A nanobody against the HMA domain-containing protein of Dyella

The starting design is a 126-residue nanobody (VHH) that sits against a helix and neighbouring loops of an HMA domain-containing protein from Dyella. Structure-based predictions, rather than measurements, supply all structures and binding effects reported here. Numbering is sequential along each chain and follows no antibody scheme.

Target sequence: MRLYTRVLIAAKPETYSQAETDELRSTIASAPGIEEIASVSKHFKGGYDVVVQLTEDSVESFLGFLWKAGYRSAI

Starting design: EVQLQASGGGLVQAGGSLRLSCAASGRIPRYLFYAWFRQAPGKEREFVTAISASSGRTSYTDSVKGRFTISRDNAKNTVYLEMNSLKPEDTAVYYCATTSYYAPPEDVGEGDLDYWGQGTQVTVSS

Modelled complex:
Amino acid sequence: MRLYTRVLIAAKPETYSQAETDELRSTIASAPGIEEIASVSKHFKGGYDVVVQLTEDSVESFLGFLWKAGYRSAI
Amino acid sequence: EVQLQASGGGLVQAGGSLRLSCAASGRIPRYLFYAWFRQAPGKEREFVTAISASSGRTSYTDSVKGRFTISRDNAKNTVYLEMNSLKPEDTAVYYCATTSYYAPPEDVGEGDLDYWGQGTQVTVSS
């Protein structure tokens, strides 16, 4: 089953930049199981608020992919 | 915030068994991950075992494989560490730890864990 999944991603230690946002988008786009990136936005308390479309079975593996890429994430 | 309460330590003879518990409370994330670390006097804290509450996947350090078993009770937000065939070198303070973020049990280090219990003493006499 396909689900829109909201993922909170901690910012890396640097300040926000367009380059950091572009890198994040590129990383998410390369993840296996991604069917759509619905939004990538800055969270007002820091980090990123990301909405992606995944199959239900792909959620944990997507979080694992982000982990390997150096991102801390939560749902 | 997640709070952790570890319990079940004690004094036991070599070859004996103990069961430790770690209960989580507060805001429990869906992909909660538990780890046990231990610290013997004069040594650095070392990884013992971990479990993913969501998948049930486990990881063990080599020195405890076959003797220790981690398990979970998701209804109680609790993990257990069954320690069998205990040796004097298992003597340590055992800490449970977790994080609000996703972490795979096979690829977690001490620095990835944000919340730590107070620890419980295990002493194995020869």

CDR3 supplies most of the contacts. On the target's helix, binder Y102 lies against E60, L63 and G64, while binder A103, P104, D107 and D112 surround W67. Binder Y101 rests on the target's loop residues A10, R72 and S73, and Y102 forms a backbone-to-backbone hydrogen bond with that serine. Target R72 takes hydrogen bonds from binder T99 and D112 and a salt bridge from D114. In CDR1, Y31 contacts target V59, E60, L63 and I75, and in CDR2, S54 hydrogen-bonds to target E60. Each trial modifies the best design so far, called the baseline.

Trial 1 makes the CDR3 substitution Y101→F, and predicted binding is essentially unchanged from the baseline. Phenylalanine covers target A10, R72 and S73 as tyrosine does, suggesting that the hydroxyl adds little. The baseline stays.

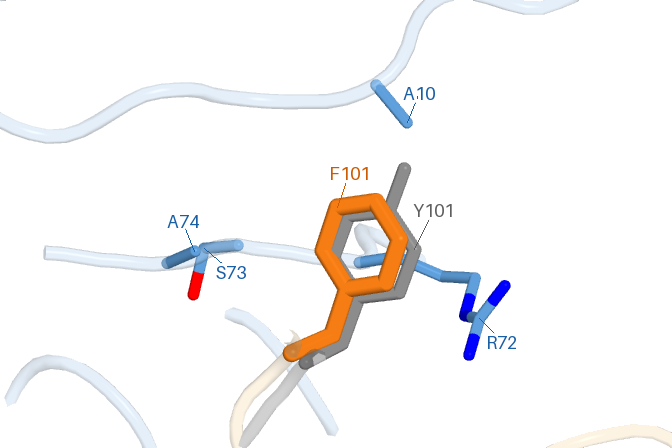
Y101→F beside target A10, R72, S73 and A74, with the old side chain gray, the new one orange and target residues blue. The close-ups each come from a single predicted structure, whose polar contacts are dashed; the text follows the consensus of the predictions, so the two can differ.

Trial 2 compares S55→D, in CDR2, with the baseline, and the two are predicted to be about equivalent. The serine only grazes target E60, whereas aspartate lies against it and brings two negative charges together. The expected repulsion has no evident cost here, and the substitution is not kept.

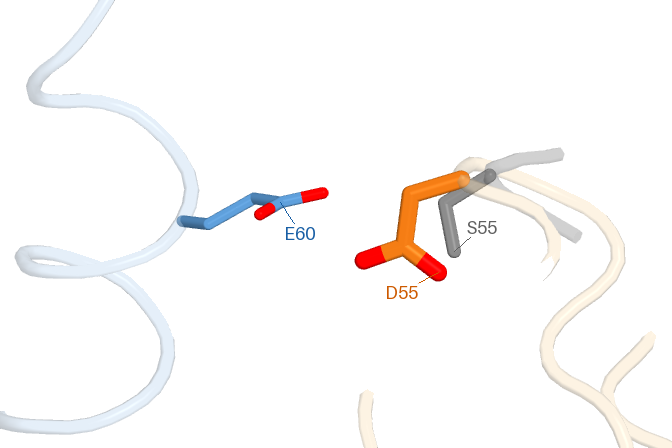
S55→D near target E60, with the old binder laid onto the new pose.

In trial 3, P104→G with D114→G is predicted to be highly detrimental to binding. No reliable complex emerges. In the baseline, P104 rests on target W67 and D114 pairs with target R72. Glycines remove both side chains and probably loosen CDR3, but the two effects cannot be separated.

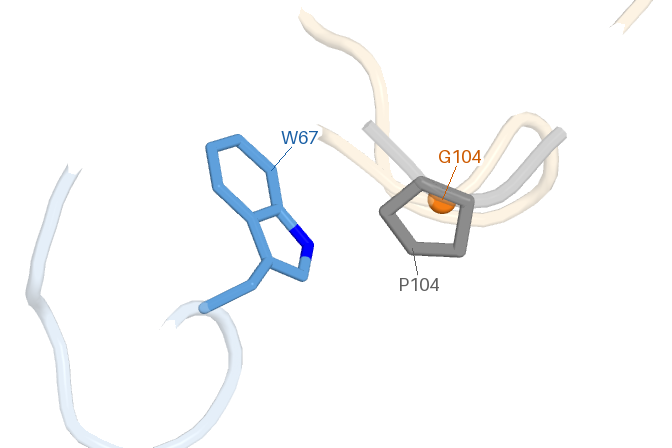
P104→G beside target W67.

After S54→N, S55→R, Y102→I and D107→A in trial 4, predicted affinity is greatly diminished. The variant's placement is uncertain, so only the former contacts can be read. The substitutions disturb binder S54's hydrogen bond to target E60, D107's to target W67, and the aromatic ring that Y102 lays on the helix. Any of these could contribute.

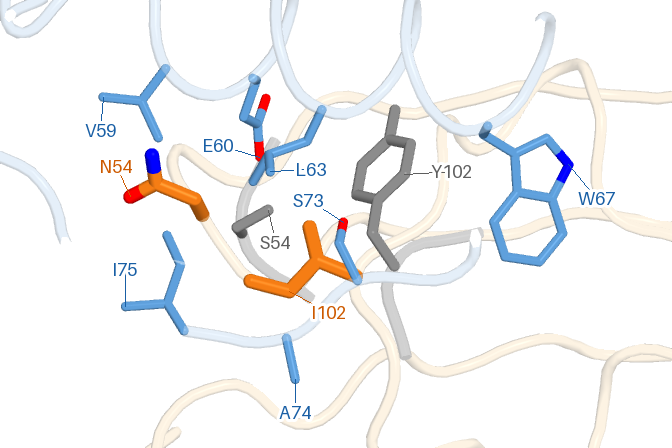
Y102→I and S54→N, with target residues including E60, L63, W67 and S73.

Trial 5 combines Y101→F, A103→G, P104→R and D112→V, and modelled binding is much weakened. The model finds no dependable arrangement. Because Y101→F is neutral alone, suspicion falls on the other three, all of which replace residues that cradle target W67.

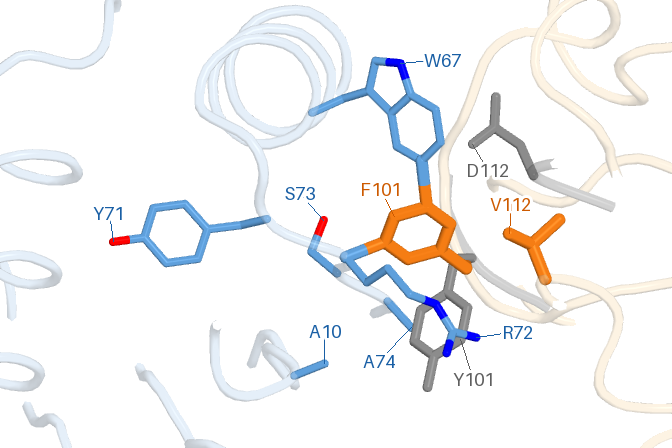
Y101→F and D112→V, with target residues including A10, W67, R72 and S73.

Trial 6 sets Y102→M and P104→L against the baseline, and the prediction is far weaker binding. The complex is again poorly defined. Both replacements are hydrophobic, so hydrophobicity alone seems insufficient on this helix. The flat tyrosine over target G64, the rigid proline against target W67, or both, may be needed for their shape.

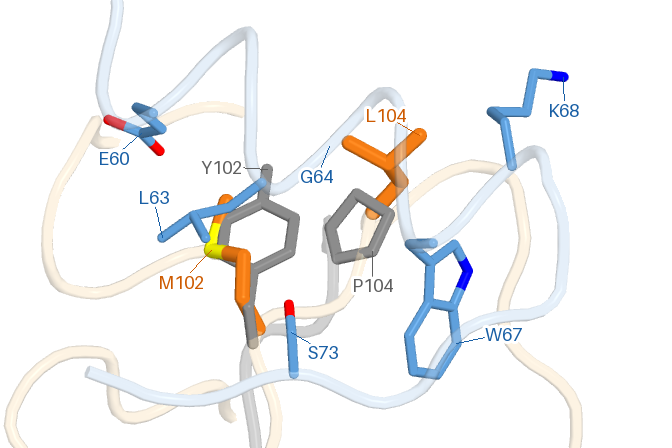
Y102→M and P104→L, with target residues including E60, L63, G64 and W67.

Applied together in trial 7, S52→K, Y101→N, P104→T and D114→F are predicted to be severely detrimental. No trustworthy binding mode is found. The set gives up the ring over target A10, the proline on target W67 and the acid facing target R72, and puts a long lysine where serine skims target E60. No single cause can be assigned.

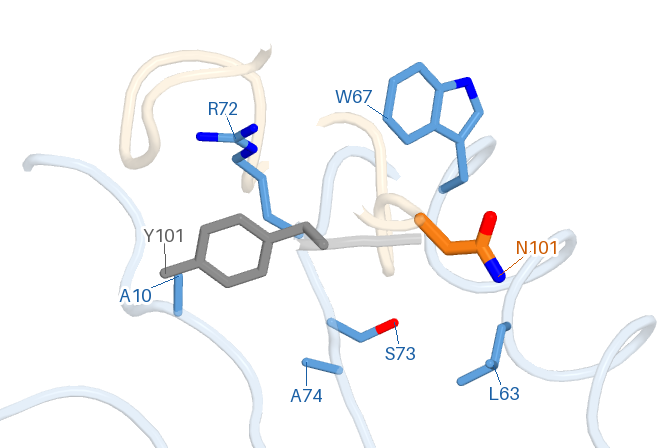
Y101→N near target A10, R72, S73 and A74, with the variant laid onto the earlier design's pose.

With Y31→S, S55→A, Y101→Q and Y102→G in trial 8, computed affinity falls far below the baseline. The new contacts are too uncertain to interpret. Three tyrosines that cover the target's helix and loops give way to smaller residues, plausibly removing much of the buried surface. None of the variants from trials 3 to 8 is carried forward.

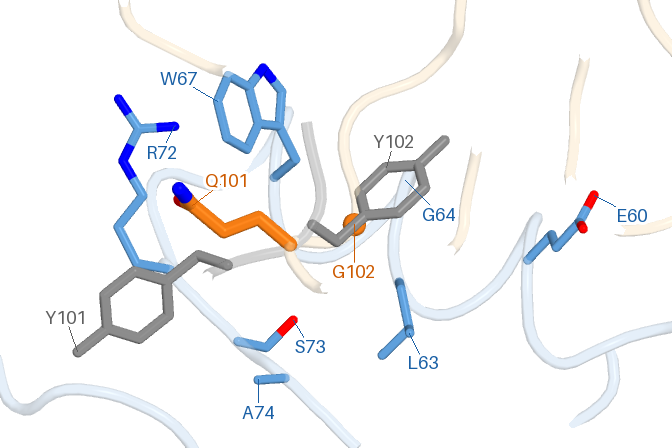
Y102→G and Y101→Q, with target residues including E60, L63, G64, R72 and S73.

Trial 9 introduces Y101→W, and predicted binding is about unchanged. The larger ring keeps the contacts with target A10, R72 and S73 and also reaches L8 and A74. The site appears to have room for any of the three aromatic residues without rewarding extra area. Tyrosine stays.

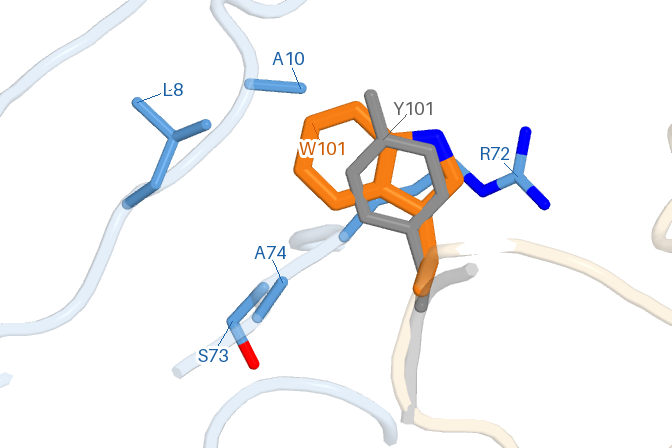
Y101→W beside target L8, A10, R72, S73 and A74.

Trial 10 pairs F33→T in CDR1 with S100→M in CDR3, and the result is predicted to bind more strongly than the baseline. Binder residue 33 has no consistent target contact in either form, and residue 100 only brushes target A74. Elsewhere, binder S52, S55 and Y102 gain hydrogen bonds to target E60, while the salt bridge from binder D114 to target R72 is lost. The benefit may be indirect, through a change in how the loops sit, and cannot be credited to one substitution. Both enter the baseline.

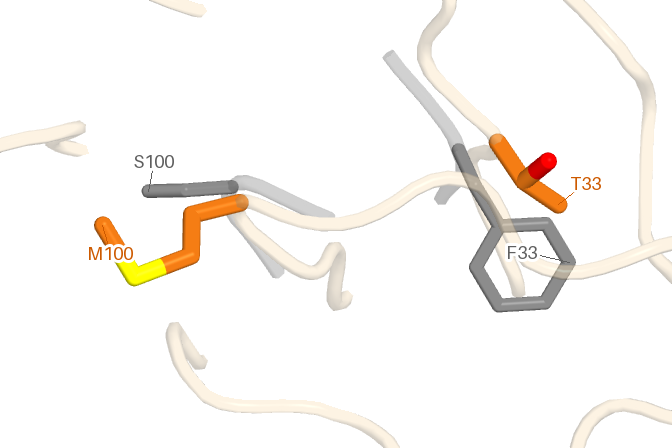
S100→M and F33→T, with no target residue close enough to be drawn.

In trial 11, Y31→W, S52→N, S55→G and R57→F are together predicted to be detrimental. Tryptophan keeps the contacts with target V59, L63 and I75 but not E60, and asparagine preserves the hydrogen bond from position 52 to target E60. That glutamate, however, loses its hydrogen bonds from binder S55 and a salt bridge from binder R57. Leaving the carboxylate with fewer partners is a likely cause, and the set is discarded.

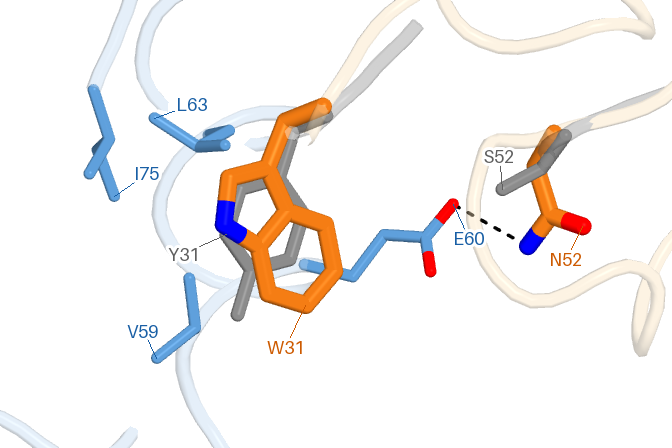
Y31→W and S52→N, with target V59, E60, L63 and I75.

With Y31→L alone in trial 12, predicted affinity improves over the baseline. Leucine keeps none of the tyrosine's contacts with target V59, E60, L63 and I75. Instead, neighbouring binder L32 settles against target A74, and binder D114 regains its salt bridge to target R72. The bulky ring may have been preventing a better fit nearby, which shows that a residue with many contacts need not be helpful. L31 is carried forward.

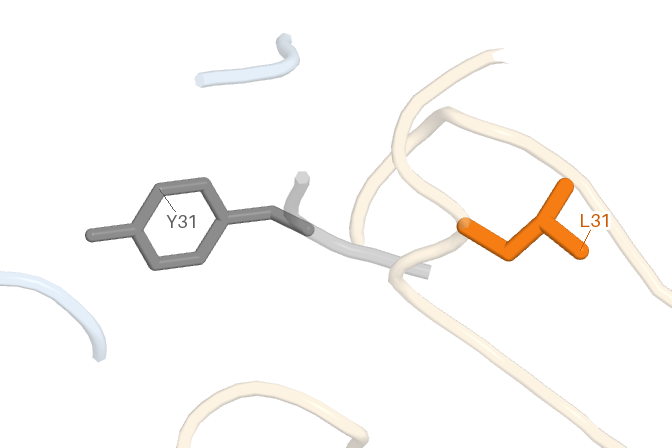
Y31→L, with the old binder laid onto the new pose and no target residue close enough to be drawn.

Trial 13 makes M100→S and Y102→R, and modelled binding is greatly weakened. The variant has no well-defined position on the target. Serine at 100 is compatible with the starting complex, so Y102→R is the likelier cause, though it is not tested alone. Arginine could in principle pair with target E60, but it lacks the ring that covers target L63 and G64. The baseline stands.

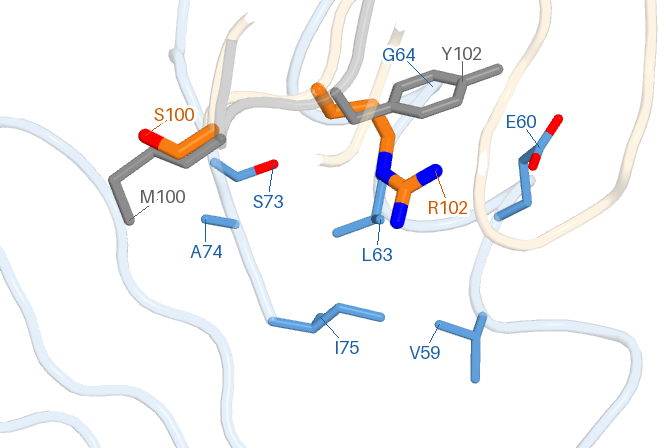
Y102→R and M100→S near target E60, L63, G64, S73 and A74, with the variant laid onto the earlier design's pose.

Trial 14 compares Y101→F plus D114→P with the baseline, and predicted binding is roughly equivalent. The ring still covers target A10, R72, S73 and A74. Proline gives up the salt bridge to target R72, but binder D112 forms one instead, so one acid can apparently stand in for the other. Neither substitution is adopted.

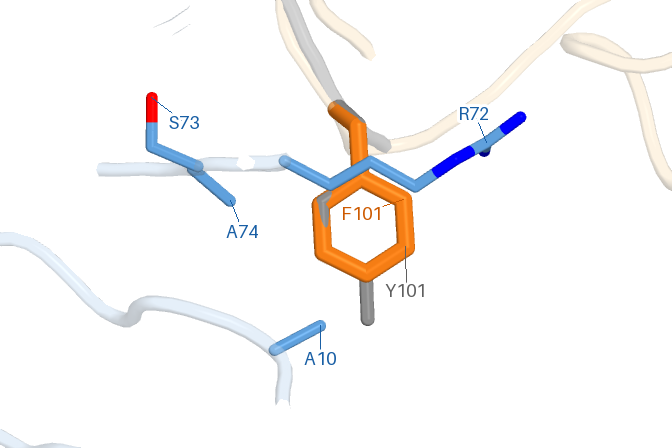
Y101→F beside target A10, R72, S73 and A74.

Applied in trial 15, the CDR1 substitution R30→Y is predicted to be about neutral. Both side chains lean on target I75, a contact that probably needs some nonpolar surface rather than a charge. Arginine stays.

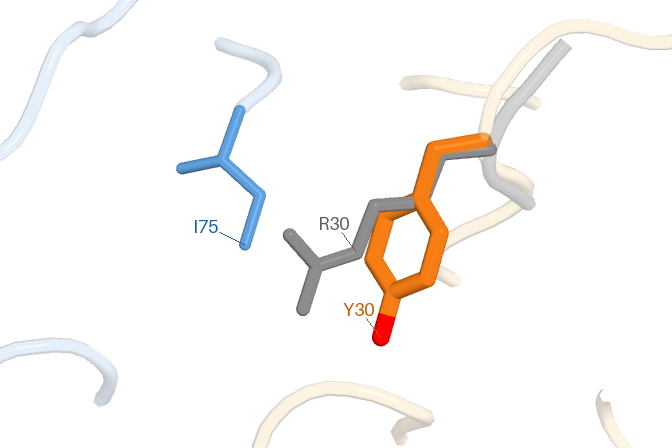
R30→Y beside target I75.

After S55→D and Y101→Q in trial 16, predicted affinity is sharply diminished. Glutamine only skims target R72, S73 and A74 and no longer reaches A10. Aspartate replaces the serine's hydrogen bonds to target E60 with a like charge, and binder R57 loses its salt bridge to that glutamate. The bridge to target R72 also passes from binder D114 to D112. S55→D is neutral in trial 2, but the serine there has no hydrogen bonds to lose, so either substitution may be responsible. Both are dropped.

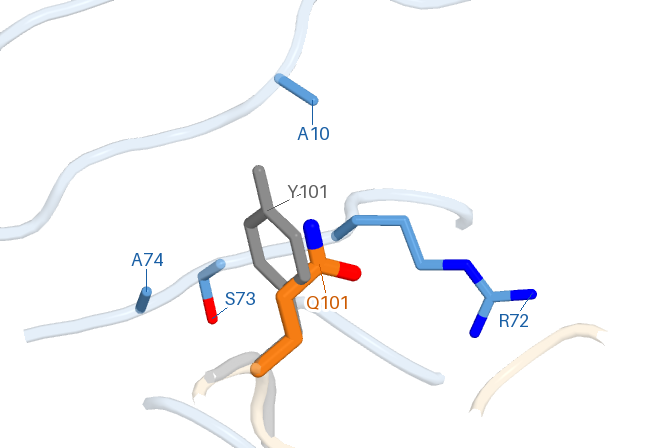
Y101→Q beside target A10, R72, S73 and A74.

Trial 17 repeats Y101→F alone on the current baseline, and computed binding is nearly unchanged. Contacts with target A10, R72, S73 and A74 persist, again suggesting a dispensable hydroxyl. The baseline is unaltered.

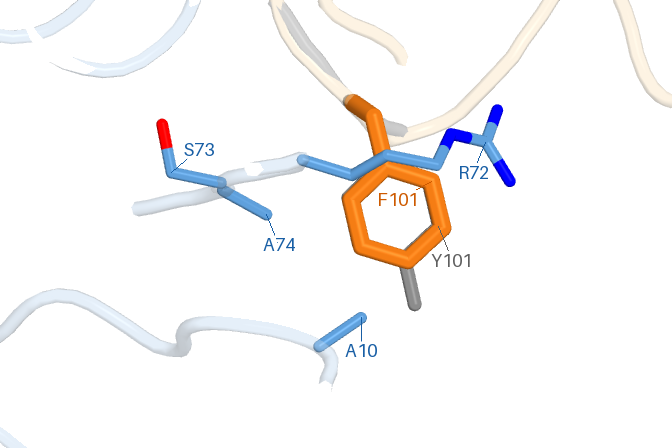
Y101→F with target A10, R72, S73 and A74.

Trial 18 sets M100→E against the baseline, and the two are predicted to bind about equally. Both residues make only glancing contact with target S73 and A74. Tolerance of a charge suggests that trial 10's gain does not rest on hydrophobic contact between methionine and the target. M100 stays.

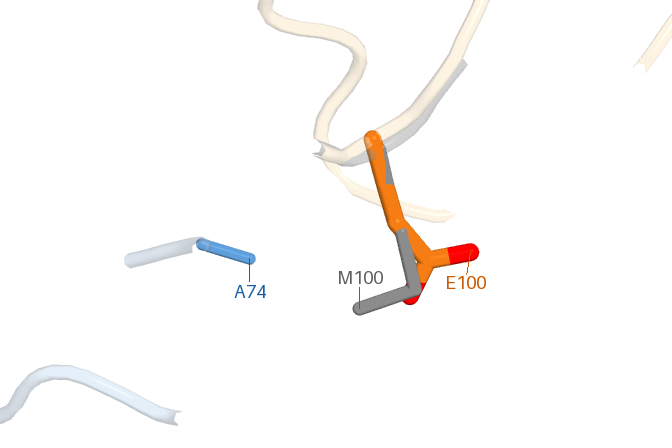
M100→E near target A74.

In trial 19, P29→K, S54→L, T99→S and Y101→F are together predicted to be beneficial. Binder residue 29 remains without a stable target contact. Leucine trades the hydrogen bond to target E60 for side-chain packing against it, perhaps affordable because binder S52, S55, R57 and Y102 still serve the carboxylate. S99 keeps the hydrogen bond to target R72, F101 keeps its contacts, and binder D112 gains a hydrogen bond to target W67. Y101→F is neutral alone, but the contributions of the others cannot be separated. All four are kept.

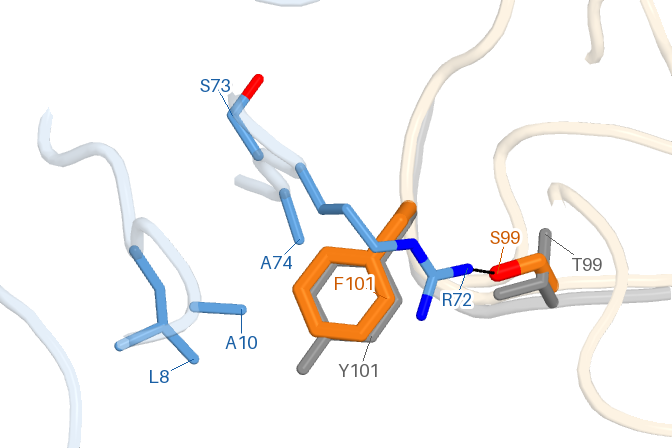
Y101→F and T99→S, with target L8, A10, R72, S73 and A74.

This variant is the best design overall. It carries P29→K, Y31→L, F33→T, S54→L, T99→S, S100→M and Y101→F, has a confidently modelled interface, and is predicted to bind far better than the start.

Final design: EVQLQASGGGLVQAGGSLRLSCAASGRIKRLLTYAWFRQAPGKEREFVTAISALSGRTSYTDSVKGRFTISRDNAKNTVYLEMNSLKPEDTAVYYCATSMFYAPPEDVGEGDLDYWGQGTQVTVSS

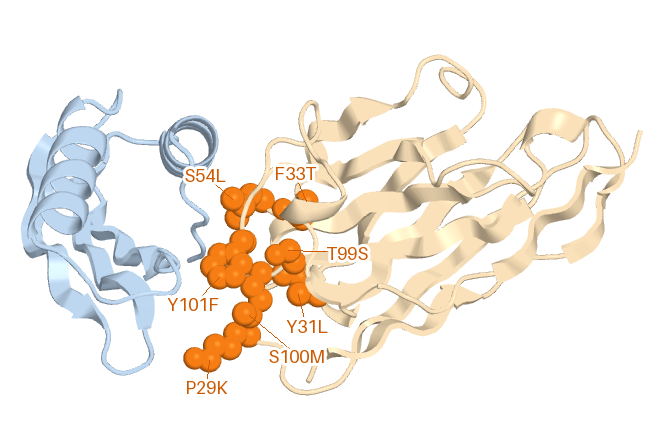
The whole final complex, with the target pale blue, the binder pale orange and side chains that differ from the start as orange spheres.

Against this target, the predictions favor two aromatic residues in CDR3. Binder position 101 accepts tyrosine, phenylalanine or tryptophan over target A10 and R72 to A74. Y102 covers target L63 and G64 and bonds to target E60 and the backbone of S73. Beside them, binder A103, P104, D107 and D112 enclose target W67. Every variant that replaces Y102 or P104, or puts an amide at 101, is predicted to bind far worse, although each also carries other substitutions.

The target's two central charges appear to want complementary partners. Target E60 is served by hydroxyls at binder positions 52, 55 and 102 and by R57, and target R72 by a small hydroxyl residue at 99 and an aspartate at 114 or 112. In CDR1, leucine is favored over tyrosine at 31, with binder L32 and R30 meeting target A74 and I75, while positions 30 and 100 show some latitude. The predictions argue against stripping the CDR3 rings, disturbing the residues around target W67, or removing the polar partners of target E60.